# An antibody Fv against the Streptomyces Rieske subunit

The target is the Rieske iron-sulfur subunit of the Streptomyces cytochrome bc1 complex, possibly just one domain of it.

Target sequence: MVVTQPTAGEFKAFSAVCTHQGCLVNKVADGTIDCPCHGSKYRIADGSVAHGPATRPLPAEEIIVSGESITLA

Starting Fv, numbered sequentially along each chain: VH: QVQLPESGPRLVKPSETLSLTCSVSGESISNSFLLWTWIRQHPGKGLEWIGNINLLGVTFYSPSLKTRLTISIDTSKNQFYLRLNSATAADTAVYYCARLQLGDVYDPDSDDGMDVWGQGTTVTVSS VL: DIVMTQSPLSLPVTPGEPASISCRSSQSLPEDYDLIFLDWYLQKPGQSPQLLIYLGSNRASGVPDRFSGSGSGTYFTLKISRVEAEDVGVYYCMQSDEDTNTFGQGTKVEIK

Folding the sequences together gives this model.
Amino acid sequence: MVVTQPTAGEFKAFSAVCTHQGCLVNKVADGTIDCPCHGSKYRIADGSVAHGPATRPLPAEEIIVSGESITLA
Amino acid sequence: QVQLPESGPRLVKPSETLSLTCSVSGESISNSFLLWTWIRQHPGKGLEWIGNINLLGVTFYSPSLKTRLTISIDTSKNQFYLRLNSATAADTAVYYCARLQLGDVYDPDSDDGMDVWGQGTTVTVSS
Amino acid sequence: DIVMTQSPLSLPVTPGEPASISCRSSQSLPEDYDLIFLDWYLQKPGQSPQLLIYLGSNRASGVPDRFSGSGSGTYFTLKISRVEAEDVGVYYCMQSDEDTNTFGQGTKVEIK
């Protein structure tokens, strides 16, 4: 799971498995979630593809935000 | 030196499940830059990709086989598996396992592609 | 699904001469970061397949520089600048653009 904060206090969670070929994403920077294999990038707000070769978004995962804690729903 | 021997029954009766094991030696199967692959080759024919699996058990299947197909992984045994339900004579083939490397954009020495293959095992589906 | 069509299916060669094998995809393969998800494999007689070329044009480790891959879009070529006797076997292209993979039907290269 990768967790992002697109705006202050708003948290989103997504699968860490790249939709291109199943590599694990390993970096969140500059508004994207980055796969080290072949360079796919996904937007932090909704997991949509920002740059190929991936063509399908990262699946969203439900989370519970309670104070300073984030847990899977 | 990485080796990928395939094993399992060489004769399968029609309607039964074809089951194979790929045993990985010389490296850990638990690597996020690798996929583990099954390929088959029918007698006198070309190569056919069956499916891939990653270290987390996420699978990618050939559309033509996916309704009968299960690929699984056991990282504690350093093995991955093929199950093909409802076998028919059309499933008679040599079955290969292979290592698929996924290139790392941050490592200029990294390669891509199916760079290590097993020796293959012949499975015959016959009554 | 993407269909890969190889030509020719049989290629008799004379050692020392060049050889060329083509592979055509049923739909264009995209080029993100100039990466082309097209590999070439060789299966020598009685052996498992071996990787020759990955990502369109990169030679795998240990592959001689007489092998080269090129092409884009729907048309791809493997060239052998000077065929040697050890180059006999069946050559396969394979697309890996999406979450599925597809081999071409193979090109049998043999000494005439």
């Amino acid at each position: 799971m990768v967790v992002t904060q697109p705006t202050a206090g708003e948290f989103k969670a997504f699968s860490a498995v790249c939709t291109h070929q199943g590599c694990l994403v390993n970096k969140v920077a500059d508004g994207t979630i980055d796969c080290p294999c072949h360079g796919s990038k996904y937007r932090i707000a909704d997991g949509s593809v920002a740059h190929g070769p991936a063509t399908r978004p990262l699946p969203a995962e439900e989370i519970i935000v309670s104070g300073e804690s984030i847990t899977l729903a | 030196q990485v080796q990928l021997p395939e094993s399992g029954p060489r004769l399968v009766k029609p309607s039964e499940t074809l089951s194979l094991t790929c045993s990985v030696s010389g490296e850990s199967i638990s690597n996020s830059f690798l996929l583990w692959t099954w390929i088959r080759q029918h007698p006198g024919k070309g190569l056919e990709w069956i499916g891939n699996i990653n270290l987390l058990g996420v699978t990618f299947y050939s559309p033509s086989l996916k309704t009968r197909l299960t690929i699984s992984i056991d990282t504690s045994k350093n093995q991955f598996y093929l199950r093909l339900n409802s076998a028919t004579a059309a499933d008679t083939a040599v079955y290969y396992c292979a290592r698929l490397q996924l290139g790392d954009v941050y490592d200029p020495d990294s390669d891509d592609g199916m760079d290590v293959w097993g020796q293959g095992t012949t499975v015959t589906v016959s009554s | 699904d993407i269909v890969m069509t190889q030509s020719p299916l049989s290629l008799p060669v004379t050692p020392g001469e060049p050889a060329s094998i083509s592979c055509r995809s049923s739909q264009s393969l995209p080029e993100d970061y100039d990466l082309i998800f097209l590999d070439w494999y060789l299966q020598k007689p009685g052996q498992s397949p071996q990787l020759l070329i990955y990502l369109g044009s990169n030679r795998a480790s240990g592959v001689p520089d007489r092998f080269s891959g090129s092409g884009s879009g729907t048309y791809f070529t493997l060239k052998i600048s000077r065929v040697e006797a050890e180059d006999v076997g069946v050559y396969y292209c394979m697309q890996s653009d999406e979450d599925t993979n597809t081999f071409g039907q193979g090109t049998k290269v043999e000494i005439k």

Every structure and binding effect described here is a computational prediction, and none is a laboratory measurement.

## Around target His38 and Gly22

The first design combines heavy Asp112Glu with light Leu35Ile. Heavy Asp112, in CDR-H3, hydrogen-bonds to target His38, and light Leu35, in CDR-L1, rests against the same histidine. Predicted affinity is maintained, so the starting design remains the best design so far. Glu112 keeps the hydrogen bond and adds packing on His38, while Ile35 packs where the leucine did. Both changes preserve the original chemistry, which probably explains the tolerance.

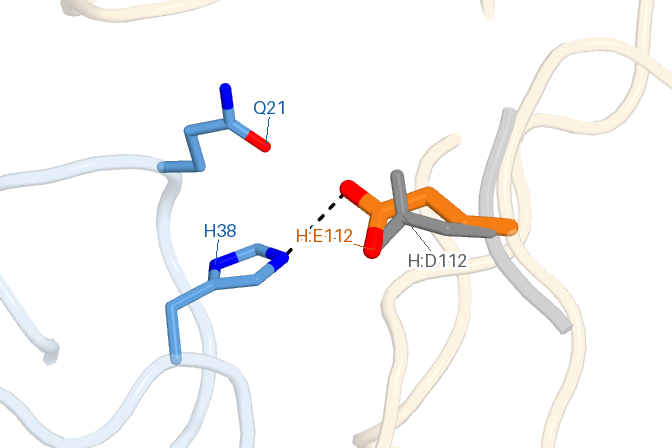
Heavy Asp112Glu near target Gln21 and His38, with the old side chain in gray, the new one in orange and target residues in blue. The close-ups each come from a single predicted structure, whose polar contacts are dashed; a bond that most other predictions lack is treated as absent in the text.

Next come heavy Asn54Tyr and light Asp32Trp. Heavy Asn54, in CDR-H2, hydrogen-bonds to the backbone of target Gly22, and light Asp32 lies against target Gly52 and Pro53. With these changes, predicted affinity falls, and both are dropped. Tyr54 spreads over target Val17, Gly22, Cys23 and Leu24, bonding to the backbone of the last two, while Trp32 also reaches target His51. However, the Gly22 bond disappears and heavy Leu55 comes off target Leu24. The large rings may be displacing neighbors that already fit, though either change could be responsible.

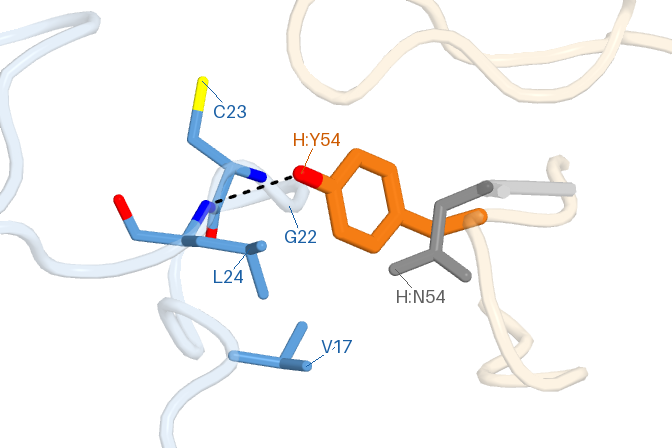
Heavy Asn54Tyr with target Val17, Gly22, Cys23 and Leu24.

Light Phe37Lys is paired with light Asp99Ser. Light Phe37 sits against target His20, His38 and Pro53, and light Asp99, in CDR-L3, forms a salt bridge with target Arg56. This variant's modelled engagement with the target fades, and it is set aside. Lys37 retains only Pro53, and Ser99 trades the salt bridge for hydrogen bonds to the backbone of target Thr19 and His20. A flexible, charged lysine is probably a poor substitute for a flat ring among histidines, but the lost charge pair could matter as well.

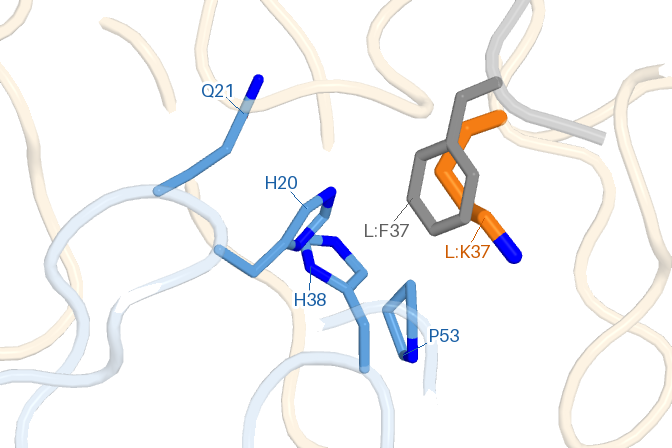
Light Phe37Lys with target His20, Gln21, His38 and Pro53.

## The target's Pro36 to Gly39 stretch

Heavy Val58Lys comes with heavy Val105Ser. Heavy Val58 touches target Val17. Heavy Val105, in CDR-H3, lies against target Pro36 and His38 and makes a backbone-to-backbone hydrogen bond with Pro36. Predicted affinity is maintained, and neither change is kept. Lys58 still packs on Val17, presumably through the hydrocarbon part of its side chain. Ser105 stays against His38, and its polar contacts with the backbone of Pro36 and target Cys37 may offset the lost packing on the proline.

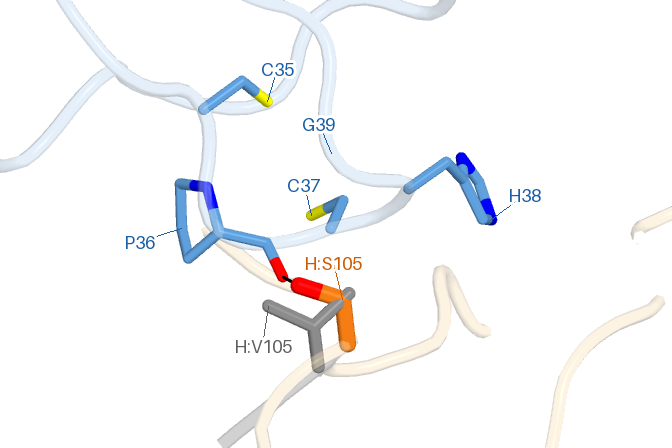
Heavy Val105Ser with target Cys35, Pro36, Cys37, His38 and Gly39.

The next design carries heavy Leu102Tyr and light Leu35Arg. Heavy Leu102 nestles among target Gln21, Cys23, Cys37 and His38, and light Leu35 also touches His38. Predicted affinity falls sharply, so the starting design stays. Tyr102 keeps the leucine's partners and hydrogen-bonds to Gln21, while Arg35 bonds to the backbone of His38. Nearby, light Asp32 loses target Gly52 and Pro53, and light Tyr33 stops packing on His38. Extra bulk around this histidine may push CDR-L1 out of place, at a cost the new hydrogen bonds cannot repay.

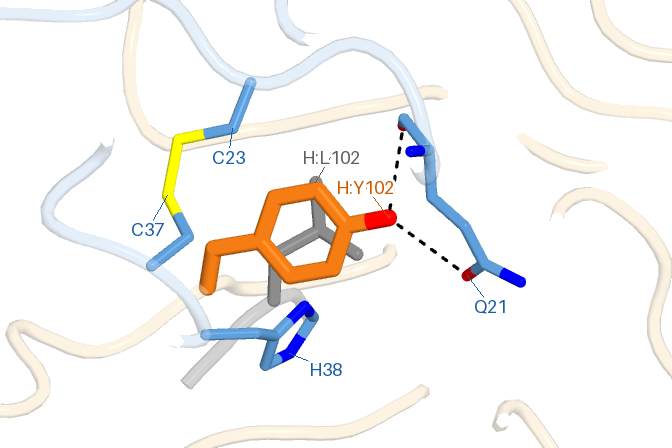
Heavy Leu102Tyr with target Gln21, Cys23, Cys37 and His38.

## The flanks at target His51 and Leu24

Light Tyr33Leu is combined with light Glu98Gln. Light Tyr33 covers target His38, Gly39 and His51, hydrogen-bonding to His51 and the Gly39 backbone. Light Glu98 only grazes target His20, Gln21 and Thr55. Modelled engagement remains steady, and the changes are not adopted. Leu33 merely brushes His51, whereas Gln98 bonds to Thr55 and the backbone of target Pro53. Either the tyrosine matters less than its contacts suggest, or the glutamine compensates for its loss.

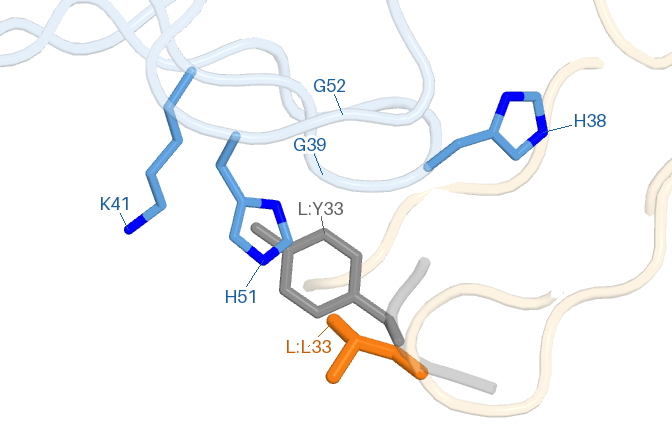
Light Tyr33Leu with target His38, Gly39, Lys41, His51 and Gly52.

Heavy Ser32Arg and light Glu98Asp follow. Heavy Ser32, in CDR-H1, touches target Leu24, and light Glu98 has only its glancing contacts. Predicted affinity is maintained, leaving the best design so far unchanged. Arg32 stays on Leu24 and reaches the backbone of target Val25, suggesting room for a long side chain here. The backbone of Asp98 bonds to target Gln21, while that of light Ser96 switches from Gln21 to target His20. This looks more like an exchange of bonds than a net gain.

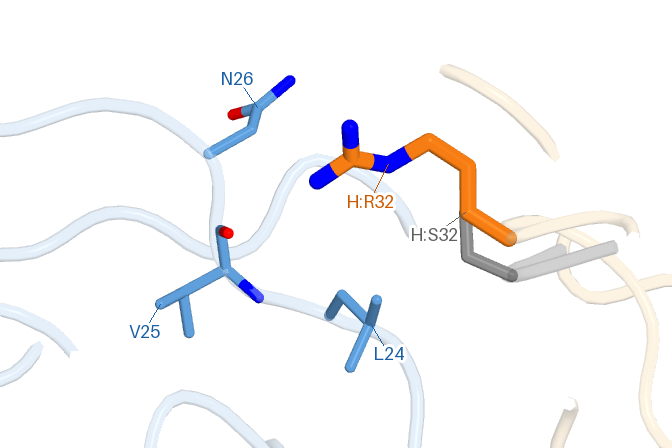
Heavy Ser32Arg with target Leu24, Val25 and Asn26.

## Where CDR-H3 and the light chain meet the target

Heavy Tyr106Arg is paired with light Phe37Val. Heavy Tyr106 leans on target Pro36, and light Phe37 spans target His20, His38 and Pro53. Predicted affinity falls, and the pair is discarded. Arg106 hardly reaches Pro36 or target Asn26, and Val37 holds only His20. Like lysine, valine covers just part of the phenylalanine's patch. That points to a need for a broad ring at light 37, although both replacements come with a second change.

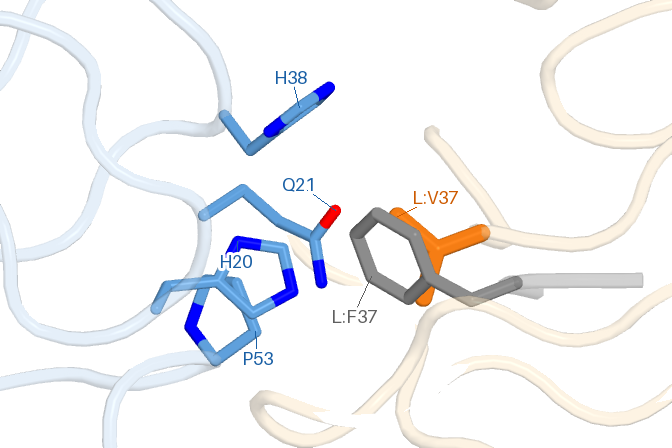
Light Phe37Val with target His20, Gln21, His38 and Pro53.

Heavy Leu102Tyr returns, now with light Glu98Asn. As before, heavy Leu102 sits among target Gln21, Cys23, Cys37 and His38, and light Glu98 makes little contact. Modelled engagement fades, and neither change is kept. Tyr102 again bonds to Gln21, as does the backbone of Asn98, while light Tyr33 loses its bond to target His51. Tyrosine is common to this decline and the earlier, steeper one, so it may be too large or polar for the site beside the cysteines. The difference in severity hints that light Arg35 carries its own cost.

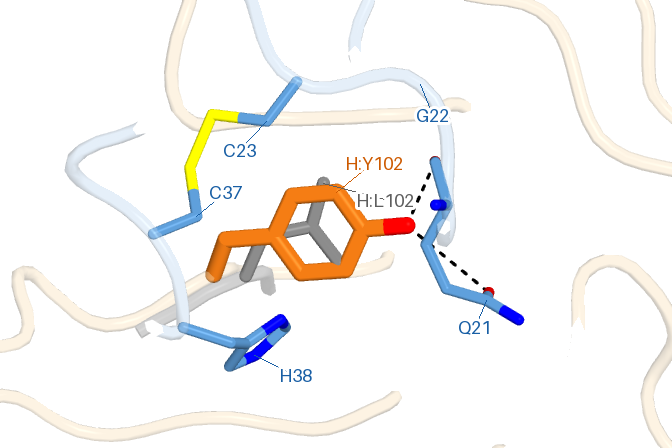
Heavy Leu102Tyr with target Gln21, Gly22, Cys23, Cys37 and His38.

Heavy Gly103Lys and heavy Val105Pro both alter CDR-H3. Gly103 skims target Pro36, Cys37 and His38, while Val105 packs on Pro36 and His38 and bonds to the Pro36 backbone. Predicted affinity is maintained, and the starting design stands. Lys103 makes only faint contact. Pro105 still touches Pro36 but leaves His38 and, having no amide hydrogen, cannot donate a backbone hydrogen bond. The contacts do not explain why these losses are tolerated.

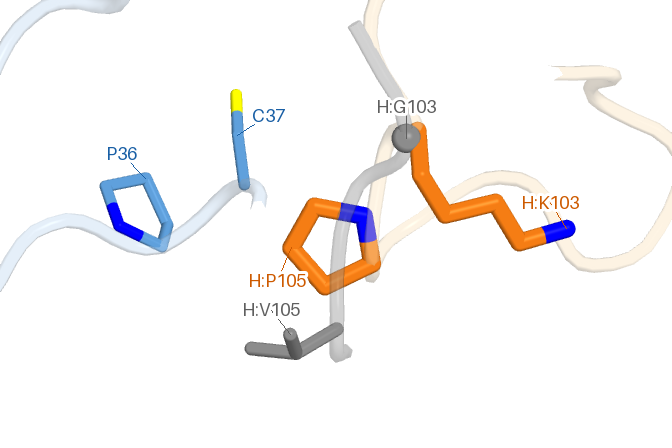
Heavy Val105Pro and Gly103Lys near target Pro36 and Cys37, with the old binder laid onto the new pose.

Heavy Val105Ile now accompanies light Glu98Asp. Heavy Val105 rests on target Pro36 and His38, and light Glu98 skirts target His20, Gln21 and Thr55. Predicted affinity rises, and this becomes the best design so far, carrying both changes forward. Ile105 packs on His38 and target Gly39 and makes backbone bonds with Pro36 and target Cys37. The backbone of Asp98 again bonds to Gln21, and heavy Leu102 lets go of Gln21 and His38.

Serine at heavy 105 also bonds to Cys37 without a predicted gain, so isoleucine's longer hydrophobic reach is a more plausible contributor. Asp98 brings no predicted gain alongside heavy Arg32, but neither change is tested alone, so the credit stays with the pair.

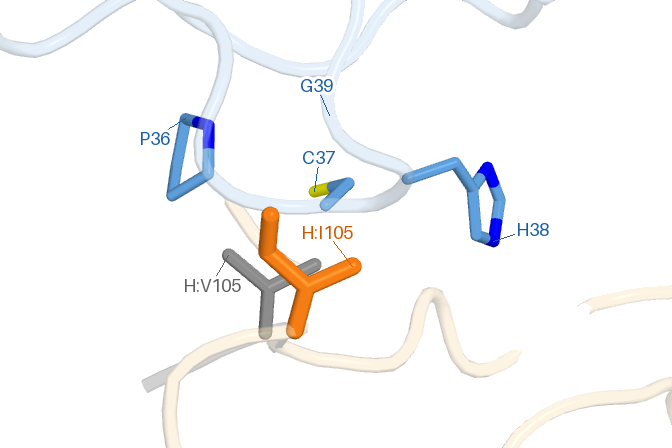
Heavy Val105Ile with target Pro36, Cys37, His38 and Gly39.

On this new background come heavy Gly103Gln and heavy Tyr106Leu. Gly103 only brushes target Pro36, Cys37 and His38, and Tyr106 lies against Pro36. Modelled engagement remains steady, and the pair is not retained. Gln103 makes a backbone bond with His38, while Leu106 has no lasting target contact. Heavy Ile105 gains packing on Pro36 but loses its Cys37 bond, so gains and losses may roughly cancel.

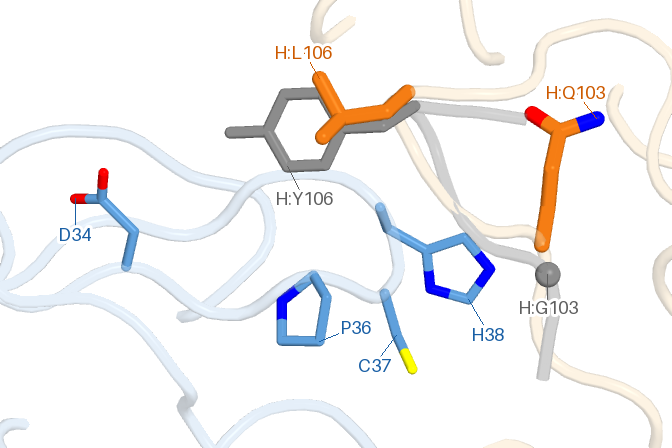
Heavy Gly103Gln and Tyr106Leu with target Asp34, Pro36, Cys37 and His38.

Heavy Gly103Lys is then paired with heavy Tyr106Leu, replacing the same lightly touching glycine and the tyrosine on target Pro36. Predicted affinity improves, and both changes join the best design so far. Lys103 scarcely touches the target, and Leu106 again has no lasting contact. Heavy Ile105 settles onto Pro36 while keeping its bond to target Cys37, light Asn101 bonds to target Gln21, and heavy Ser32 eases off target Leu24.

Only position 103 differs from the preceding design, so lysine is favored over glutamine in this setting. Its own contacts do not explain why, and an indirect effect on loop shape or charge is possible.

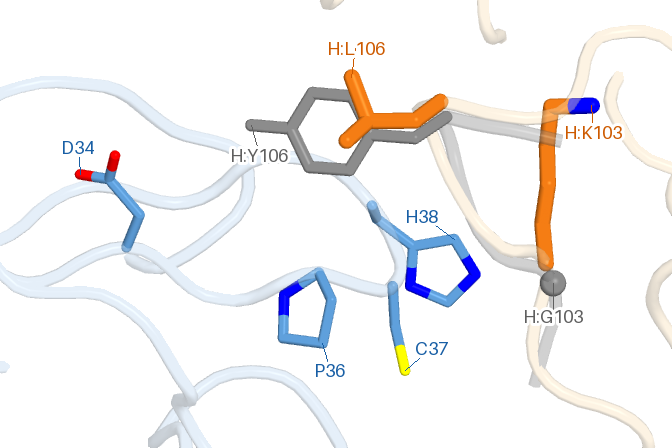
Heavy Gly103Lys and Tyr106Leu with target Asp34, Pro36, Cys37 and His38.

## The target's Gln21 to Leu24 stretch

Heavy Phe60Leu is combined with heavy Lys103Leu. Phe60, in CDR-H2, covers target Gln21 and Gly22, while Lys103 grazes target Pro36, Cys37 and His38. Predicted affinity falls, and both changes are dropped. Leu103 packs on His38, but Leu60 no longer reaches Gly22, and heavy Leu35 and light Asn101 both lose Gln21. A flat ring probably suits the backbone exposed at a glycine, though removing the lysine may also contribute.

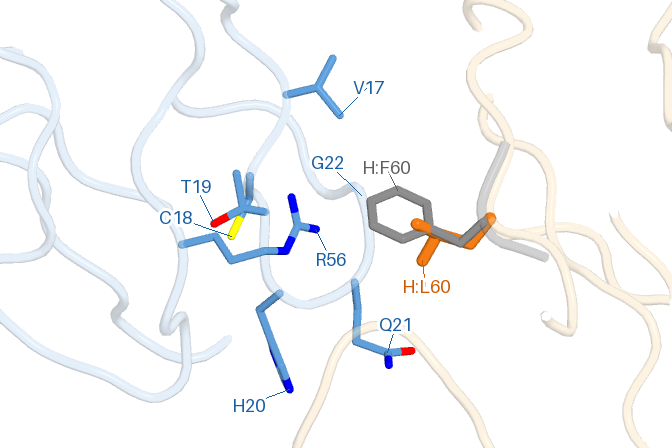
Heavy Phe60Leu with the target segment from Val17 to Gly22 and target Arg56.

Heavy Ser32Asn comes with light Leu35Met. By now heavy Ser32 only brushes target Cys23, Leu24 and Cys37, and light Leu35 hardly meets target His38. Modelled engagement remains steady, and neither change is adopted. Asn32 packs on Leu24 and bonds to its backbone, while Met35 and heavy Leu102 both pack on His38. These added contacts seem to contribute little overall.

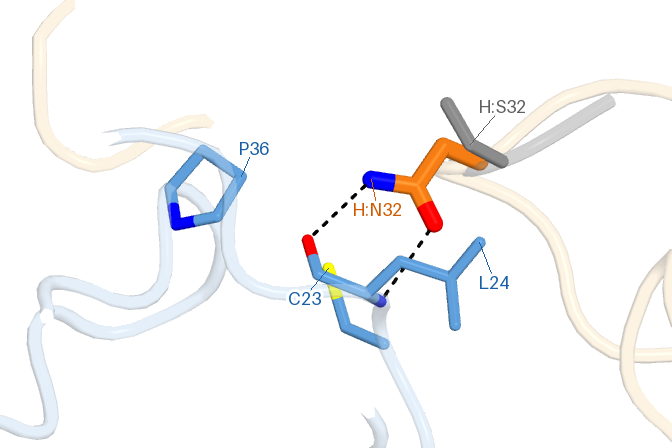
Heavy Ser32Asn with target Cys23, Leu24 and Pro36.

## What this target wants from a binder

The best design overall carries heavy Gly103Lys, Val105Ile and Tyr106Leu, together with light Glu98Asp. It is predicted to bind far better than the starting design, and its interface is modelled with confidence.

Final sequence: VH: QVQLPESGPRLVKPSETLSLTCSVSGESISNSFLLWTWIRQHPGKGLEWIGNINLLGVTFYSPSLKTRLTISIDTSKNQFYLRLNSATAADTAVYYCARLQLKDILDPDSDDGMDVWGQGTTVTVSS VL: DIVMTQSPLSLPVTPGEPASISCRSSQSLPEDYDLIFLDWYLQKPGQSPQLLIYLGSNRASGVPDRFSGSGSGTYFTLKISRVEAEDVGVYYCMQSDDDTNTFGQGTKVEIK

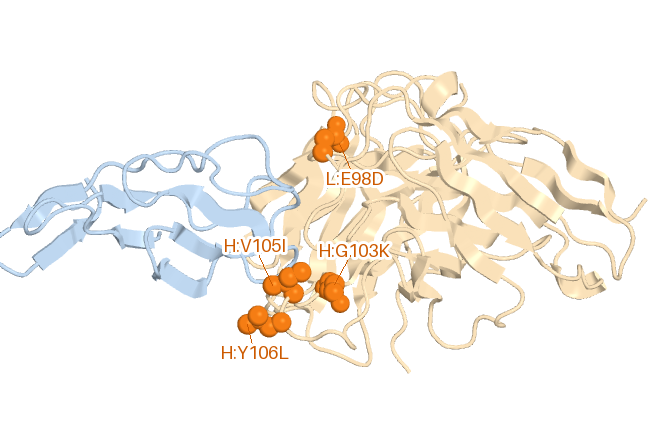
The final complex, with the target in pale blue, the binder in pale orange and side chains that differ from the start as orange spheres.

The predictions favor hydrophobic contact and backbone pairing along target Pro36 to Gly39. Heavy Ile105 supplies both, with heavy Leu102 against target Cys23 and Cys37 and heavy Phe33 against Pro36 and Cys37. Lysine at heavy 103 with leucine at heavy 106 is favored despite little direct contact.

They also favor aromatic rings at light 37, against target His20, His38 and Pro53, and at heavy 60, over target Gln21 and Gly22. Heavy Leu55 and Leu56 cover target Leu24. Polar contacts come from heavy Asn54 at the Gly22 backbone, an acid at heavy 112 beside His38, the CDR-L3 backbone along His20 and Gln21, and light Asp99 opposite target Arg56. Heavy 32 and 58 appear permissive, and light 35 accepts similar hydrophobic side chains.

The predictions disfavor tyrosine at heavy 102, especially alongside arginine at light 35, and large rings introduced together at heavy 54 and light 32. Designs that give up the phenylalanine at light 37 or heavy 60 also fare worse. Because every change is tested with a partner, these single-position lessons remain inferences, but together they favor a close fit over simply adding contacts.